# Nanobody mutations against small ribosomal subunit protein uS17

The target is small ribosomal subunit protein uS17 from Phytoplasma australiense.

Target sequence: MKRNSRKTFVGKVVSDKMQKTITVVVDIYKKDPLYGKRVRQSKKFHVHDEEQVAKIGNLVNFMETRPLSKTKKFRLLKVLSHGKESEVRHSGETK

Starting nanobody, numbered sequentially: QVQLQESGGGLVQAGGSLRLSCAVSGSISGRYFMGWYRQAPGKQREFVASITSNGDTDYRDSVKGRFTISRDNAKNTVYLQMNSLKPEDTAVYYCNAISIDGYYAGEGEDYWGQGTQVTVSS

This is the structural model for those sequences.
């Protein structure tokens, strides 16, 4: 039986420069198939924010949606944390 | 399965205090966020406060210094202590939990309670 479900994600907003579009980084912990260790990987997503409620540093919940453009297949569901915008860091640079 | 049950809402005078509780039945594995959201009539549901599985907290600016979110792992319960309440805080308050796991940090489920009414009279 086929279910028409869409994936949801949690990530941190790292850019809100584009109109109604935020860039969100998601940290994914992936188990190494050979050694069983968890390895952190980061992916960037372009997320539609119709009401422009999310800001840099916010932690957000977003989901897959019908493609809005070639690069925009996701939309904002809600803000989970407003965070401290001054503390946004690039992933991987300190740990 | 995970279920969330809010309690502690009610009617209070401006300047008063209430403590909301969110009891969690079941368990949430991995990293997770729990938080409080509120919705006043005719308005969109808005973020109030959050706490992570590691104990990190955050708040909307309008409640900082007045509200405190906390967690008691032994009771599997999240609290929202609301002090210095204002009529603007009147809303239905919802408890929410969302898990973060695996490849995309959250093909987990989003859990909501039924809500508890908080009314602040002037």
């Amino acid at each position: 039986m086929k279910r028409n479900s869409r994936k949801t994600f949690v990530g941190k907003v790292v850019s809100d420069k584009m109109q109604k579009t935020i860039t969100v980084v998601v940290d994914i912990y992936k188990k190494d198939p050979l050694y069983g260790k968890r390895v952190r990987q980061s992916k960037k997503f372009h997320v539609h924010d119709e009401e422009q409620v999310a800001k840099i540093g916010n932690l957000v919940n977003f989901m897959e949606t019908r493609p809005l453009s070639k690069t925009k297949k996701f939309r904002l569901l809600k803000v989970l944390s407003h965070g401290k915008e001054s503390e946004v860091r690039h992933s991987g640079e300190t740990k | 399965q995970v279920q969330l049950q809010e309690s502690g809402g009610g009617l209070v005078q401006a300047g008063g205090s209430l403590r909301l509780s969110c009891a969690v039945s079941g368990s949430i594995s991995g990293r997770y966020f729990m938080g409080w959201y509120r919705q006043a009539p005719g308005k969109q549901r808005e973020f109030v406060a959050s706490i992570t599985s590691n104990g990190d907290t955050d708040y909307r600016d309008s409640v900082k210094g007045r509200f405190t979110i906390s967690r008691d792992n032994a009771k599997n319960t999240v609290y929202l202590q609301m002090n210095s309440l204002k009529p603007e805080d009147t809303a239905v308050y919802y408890c929410n939990a969302i898990s973060i796991d695996g490849y995309y940090a959250g093909e987990g489920e989003d859990y909501w309670g039924q809500g508890t009414q908080v009314t602040v009279s002037s």

All structures and binding effects described here are computed predictions, and none has been measured.

## G106P and D110I

What do proline and isoleucine do in the nanobody's CDR3 loop?

The variant comes out behind the starting sequence, which remains the working design. The mutations stiffen the backbone and remove a charge, but neither design docks reliably enough to reveal a cause.

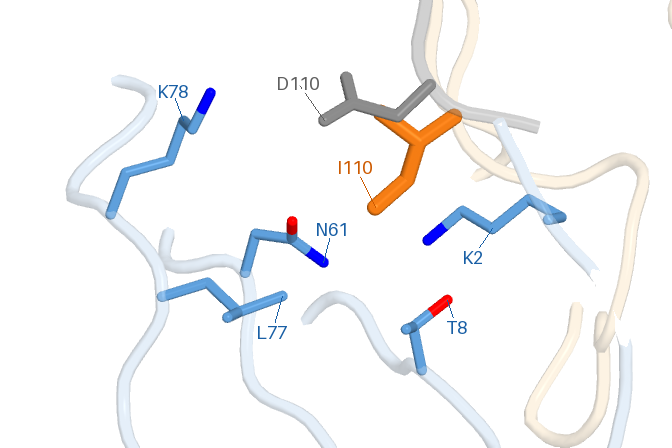
D110I near target T8, N61 and K78, with the old side chain gray, the new one orange and target residues blue. Each close-up shows one of several predicted models, with close polar atoms joined by dashes; the text follows the consensus of the predictions, so the two can differ.

## Y104I and E107W

Does a more hydrophobic CDR3 help?

This one is inferior by the score. A hydroxyl and a negative charge disappear, but with both placements uncertain, contacts offer no explanation.

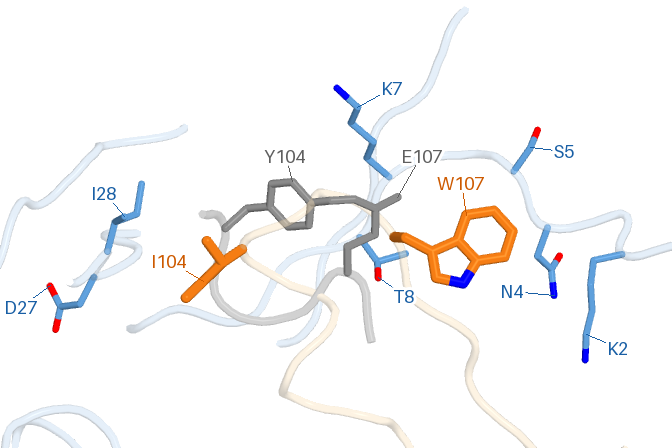
Y104I and E107W near target K7, D27 and I28.

## D58H and A105P

How does histidine in CDR2 fare alongside proline in CDR3?

The pair falls behind in the prediction. Neither design has a dependable pose, so the lost charge and added rigidity cannot be tied to contacts.

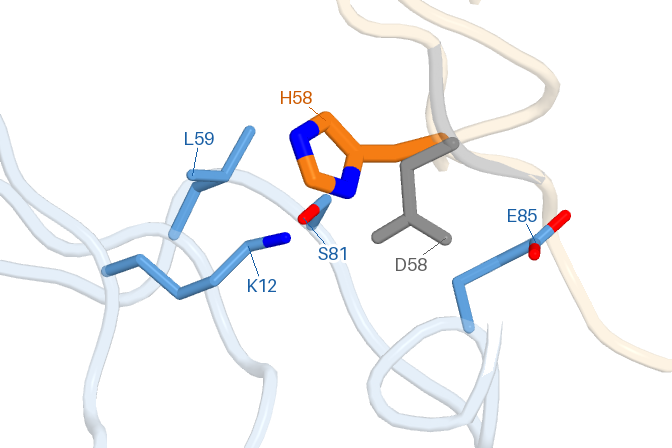
D58H, with the binders superimposed, near target K12, S81 and E85.

## R31N and I98F

What if CDR1 loses a positive charge and CDR3 gains an aromatic ring?

By the score, the result is inferior. How the nanobody sits on the target remains unresolved.

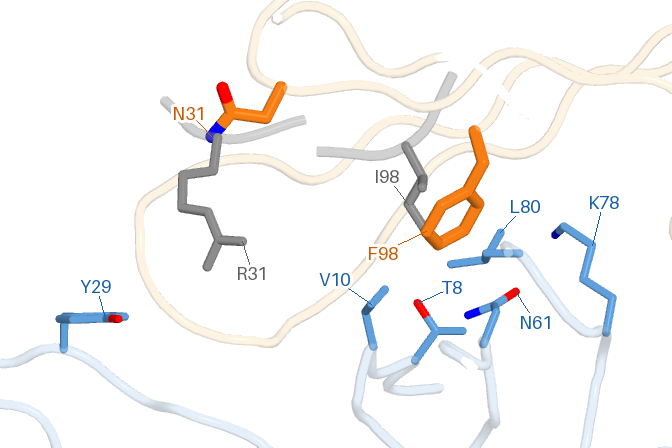
I98F and R31N with target Y29, N61 and L80.

## G108S

Does giving this CDR3 glycine a small polar side chain matter?

The variant comes out about level and is not kept. Neither residue yields a trustworthy pose.

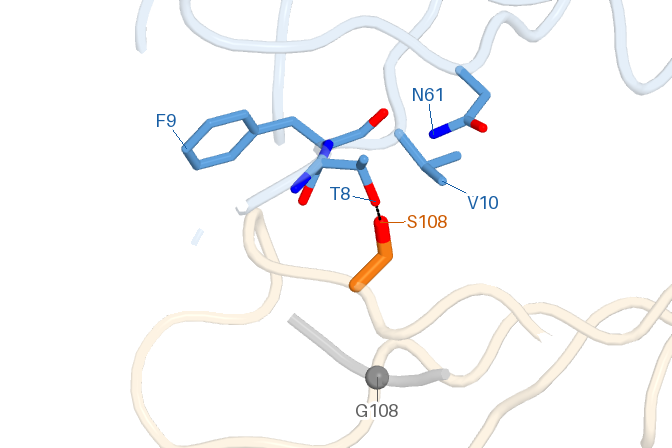
G108S near target T8, F9 and N61.

## Y104Q and D110S

Can neutral polar residues replace a ring and an acid in CDR3?

They prove inferior by the score, again without reliable contacts to interpret. The starting sequence stays.

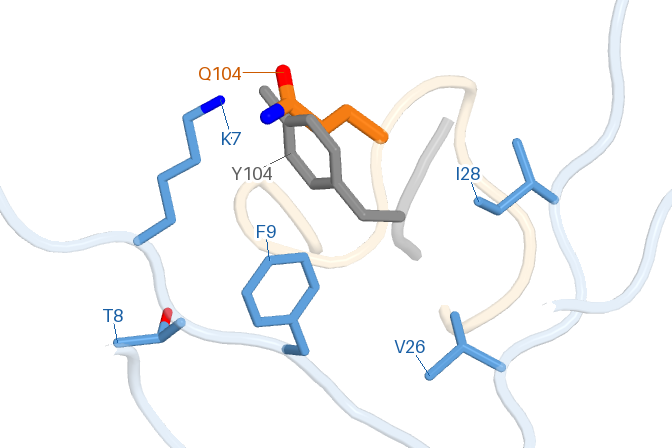
Y104Q near target F9, V26 and I28.

## I98V and E107P

What follows from a shorter branched residue and a proline in CDR3?

The variant comes out ahead and becomes the working design. A credible pose emerges, with V98 against target N61 and P107 grazing target K7. Proline may favor a loop shape that fits the target's strand, but neither mutation is tested alone.

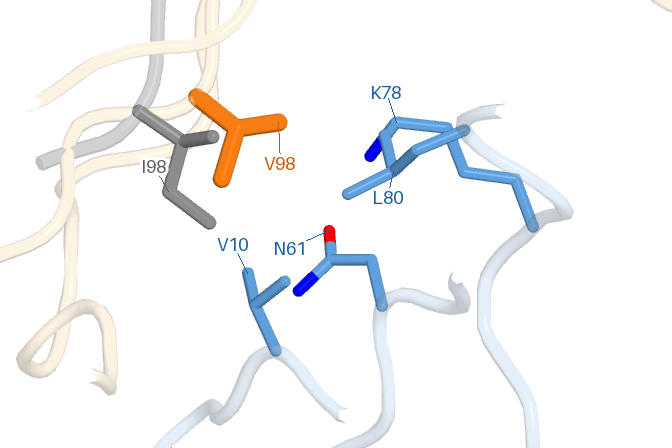
I98V near target V10, N61 and L80.

## D58L

Does leucine suit this CDR2 position?

It is inferior by the score. D58 hydrogen-bonds to target S81 and the backbone of H82 and G83, and forms a salt bridge with target K84. Leucine's side chain can make none of these bonds, which probably explains why the pose becomes uncertain.

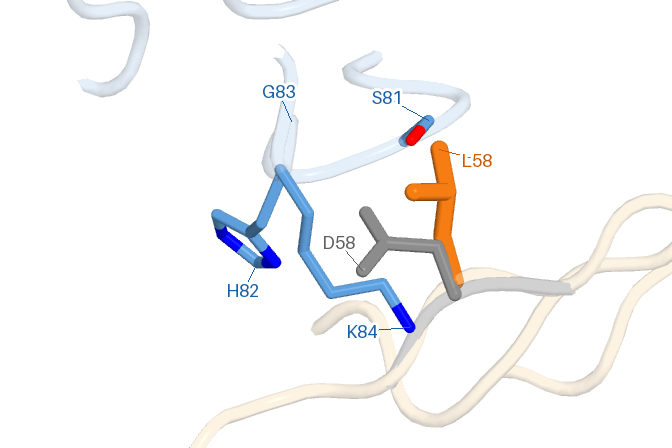
D58L, with the binders superimposed, near target S81, H82 and K84.

## F33L

Can leucine stand in for phenylalanine in CDR1?

The prediction puts it behind. F33 rests on a hydrophobic patch of target V10, L59 and L80. With leucine the docking is unreliable, perhaps because its shape covers the patch poorly.

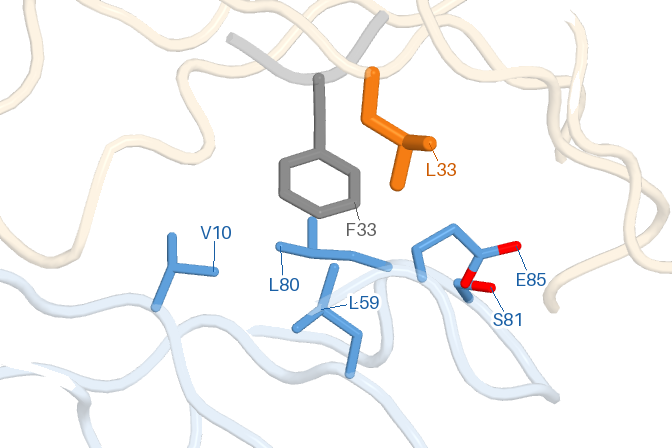
F33L near target V10, L59 and L80.

## F33I and Y59E

What about isoleucine there, with glutamate in CDR2?

The two designs are roughly tied, so the working design stays. I33 keeps target L59 and L80 but loses V10, while E59, like Y59, only brushes target H82. Binder V98 and Y103 also lose their packing on target N61 and Y29, respectively. The contacts do not explain the tie, but a ring at 33 appears dispensable in this combination.

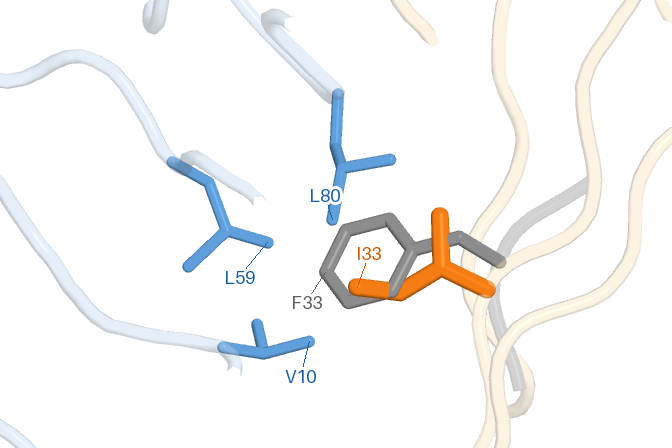
F33I near target V10, L59 and L80.

## D58L and Y104I

How does leucine at 58 fare when paired with isoleucine in CDR3?

The combination comes out behind, with no dependable pose. Y104 only skims target F9, V10 and V26. Losing D58's polar bonds is a plausible cause, since D58L also trails alone.

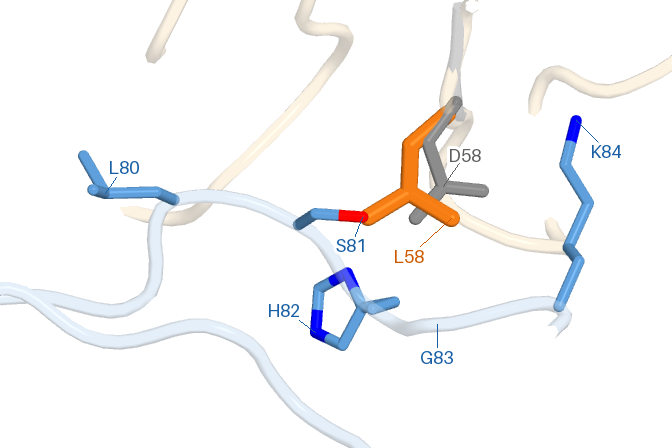
D58L, with the binders superimposed, beside target L80 through K84.

## A105L

What happens when this CDR3 alanine grows into leucine?

The variant is far superior by the score and becomes the working design. Where A105 hardly reaches target F9 and V10, L105 nestles against target V10, G11, D27, V88 and H90.

The pose shifts: binder G106 gains a backbone hydrogen bond with target V10, V98 meets target L80, and D58 trades its bond to target G83 for another to H82. The larger nonpolar side chain likely fills open space and helps seat CDR3 along the target's strand.

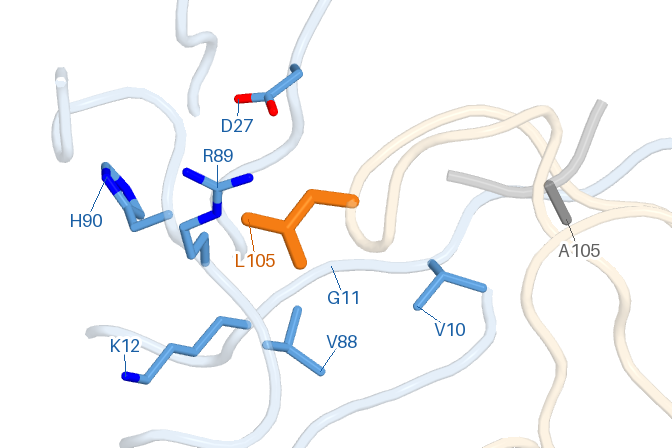
A105L, with the binders superimposed, near target V10, G11 and D27.

## D110S

Can serine replace this CDR3 aspartate?

It comes out far behind. D110 forms salt bridges with target R6 and K78, and its backbone bonds to that of R6. Serine cannot pair with those charges, and the loss of a reliable pose suggests that they anchor the loop.

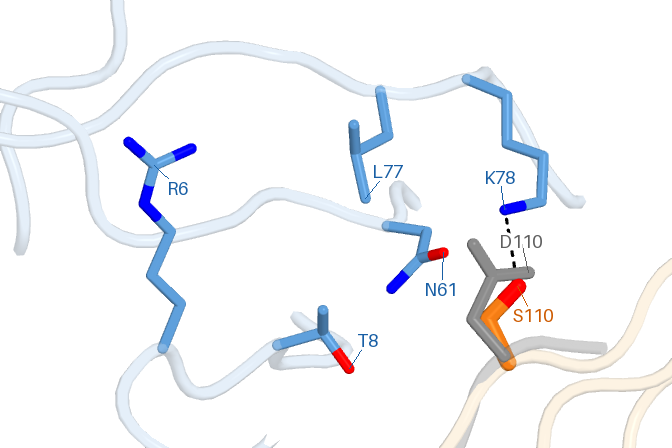
D110S near target R6 and K78.

## F33L with L105 in place

Does leucine at 33 behave differently in this background?

Here it is far inferior by the score. F33 now lies on target L59 and L80, and leucine again leaves the placement uncertain. The contacts gained in CDR3 apparently cannot compensate.

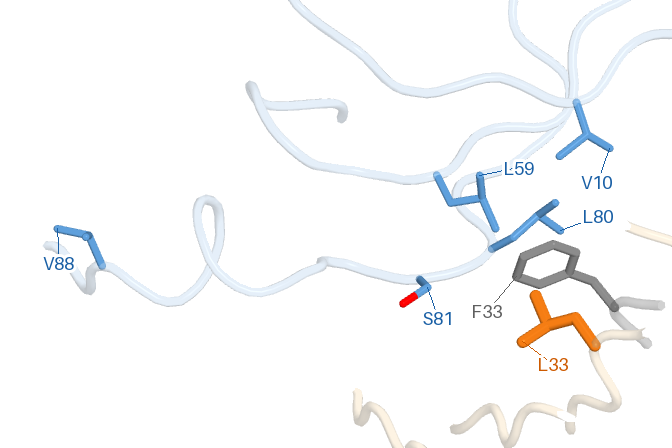
F33L near target L59, L80 and V88.

## G108Y and E109L

How do tyrosine and leucine fare side by side in CDR3?

They land far behind in the prediction, without a credible pose. G108 hydrogen-bonds through its backbone to target T8, and E109 forms a salt bridge with target K7. Tyrosine may crowd the strand pairing while leucine removes the charge, but their effects cannot be separated.

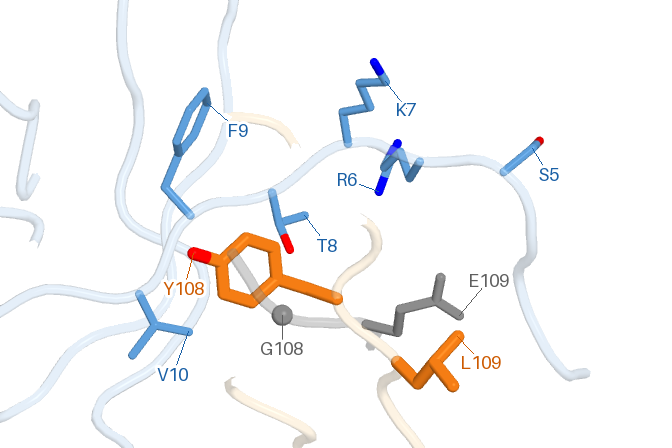
G108Y and E109L near target K7, T8 and F9.

## S99L and Y104W

What comes of enlarging CDR3 residues 99 and 104?

This variant is superior by the score, and both mutations join the working design. Position 99 has no lasting target contact either way. Y104 lightly touches target V10, V88 and R89, W104 grazes only V10, and binder V98 loses its packing on target L80. These contacts do not account for the gain, which might reflect loop shape.

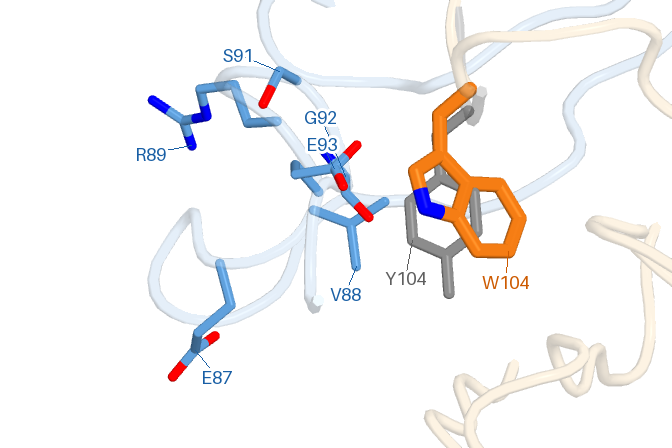
Y104W near target V88, R89 and S91.

## F33L and L105W

Does leucine in CDR1 combine well with tryptophan in CDR3?

The pair comes out far behind, and its docking is uncertain. Beforehand, F33 covers target L59 and L80, while L105 sits against target G11 and D27 and bonds to the D27 backbone. Tryptophan may be too bulky, but F33L alone could explain the drop.

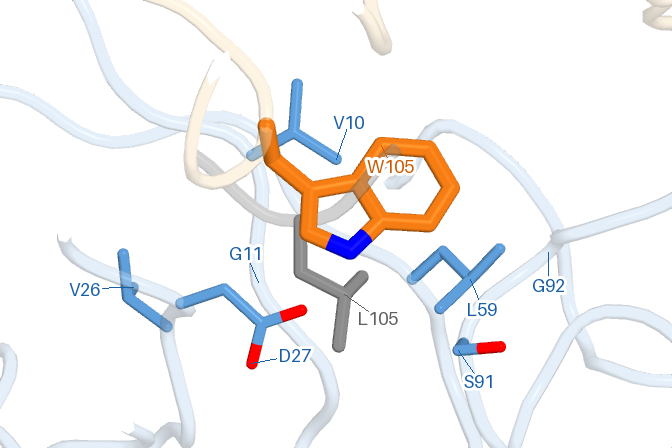
L105W, with the binders superimposed, near target V10, G11 and D27.

## G108T

What does threonine do at CDR3 position 108?

By the score, it is far inferior. T108 keeps the backbone bonds to target T8, adds a side-chain bond to it and leans on target F9. However, the pose shifts: L105 leaves target G11 and D27, and D110 loses its backbone bond with target R6. These losses seem to outweigh the gains, which also include V98 on target L80 and Y103 on target R38.

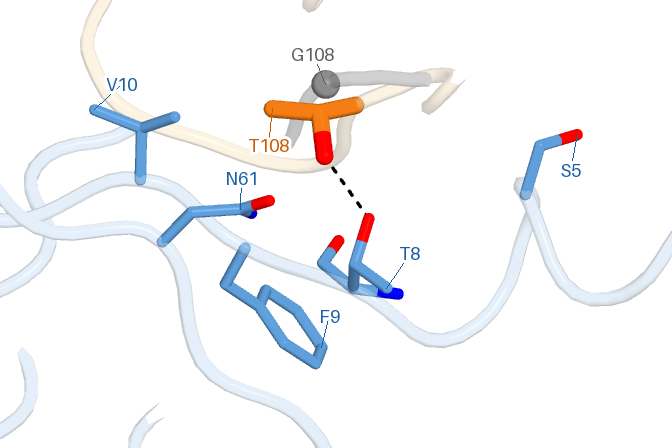
G108T near target T8, F9 and V10.

## G102E and G108S

How do glutamate and serine fare in place of these CDR3 glycines?

The variant comes out behind and is dropped. Neither residue at 102 holds a steady contact. S108 keeps the backbone bonds and adds hydrogen bonds to target T8 and N61, and V98 also meets N61. Yet in the shifted pose L105 loses target G11, and D110 loses its backbone bond and salt bridge with target R6. As with threonine, a side chain at 108 may displace the docked loop.

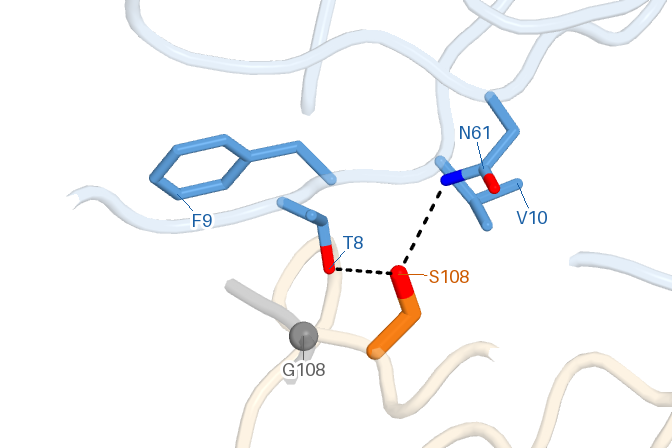
G108S near target T8, V10 and N61.

## What this target wants

The best design carries I98V, S99L, Y104W, A105L and E107P. It comes out far ahead of the start, with a moderately confident predicted interface.

Final sequence: QVQLQESGGGLVQAGGSLRLSCAVSGSISGRYFMGWYRQAPGKQREFVASITSNGDTDYRDSVKGRFTISRDNAKNTVYLQMNSLKPEDTAVYYCNAVLIDGYWLGPGEDYWGQGTQVTVSS

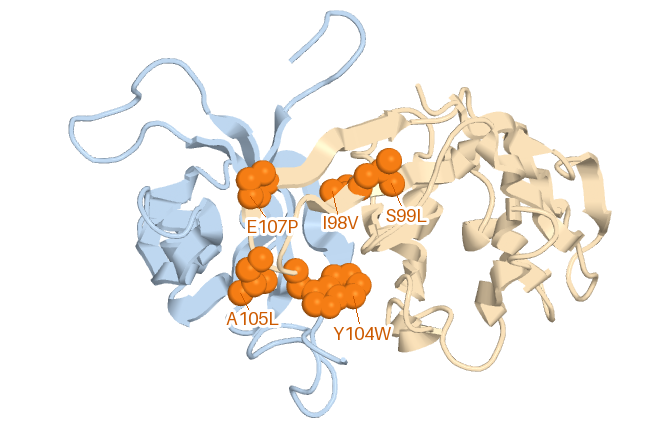
The final complex, with the target pale blue, the binder pale orange and side chains that differ from the start as orange spheres.

The predictions favor a CDR3 that lies along the target's strand, with backbone bonds from binder G106, G108 and D110 to target V10, T8 and R6. They favor leucine at 105 against target G11 and D27, glycine at 108, and an acid at 110 between target R6 and K78. P107 rests on target F9, though its benefit, like those of V98, L99 and W104, is never isolated.

Outside CDR3, they favor phenylalanine at 33 over target L59 and L80, and aspartate at 58 bonding to target S81 and H82. Framework Y37 and W112 meet target K78, and F47 meets target H82, but these positions are untested.

The predictions argue against leucine at 33 or 58, removing the charge at 110, and adding a side chain at 108 once the loop is docked, even one that makes extra hydrogen bonds.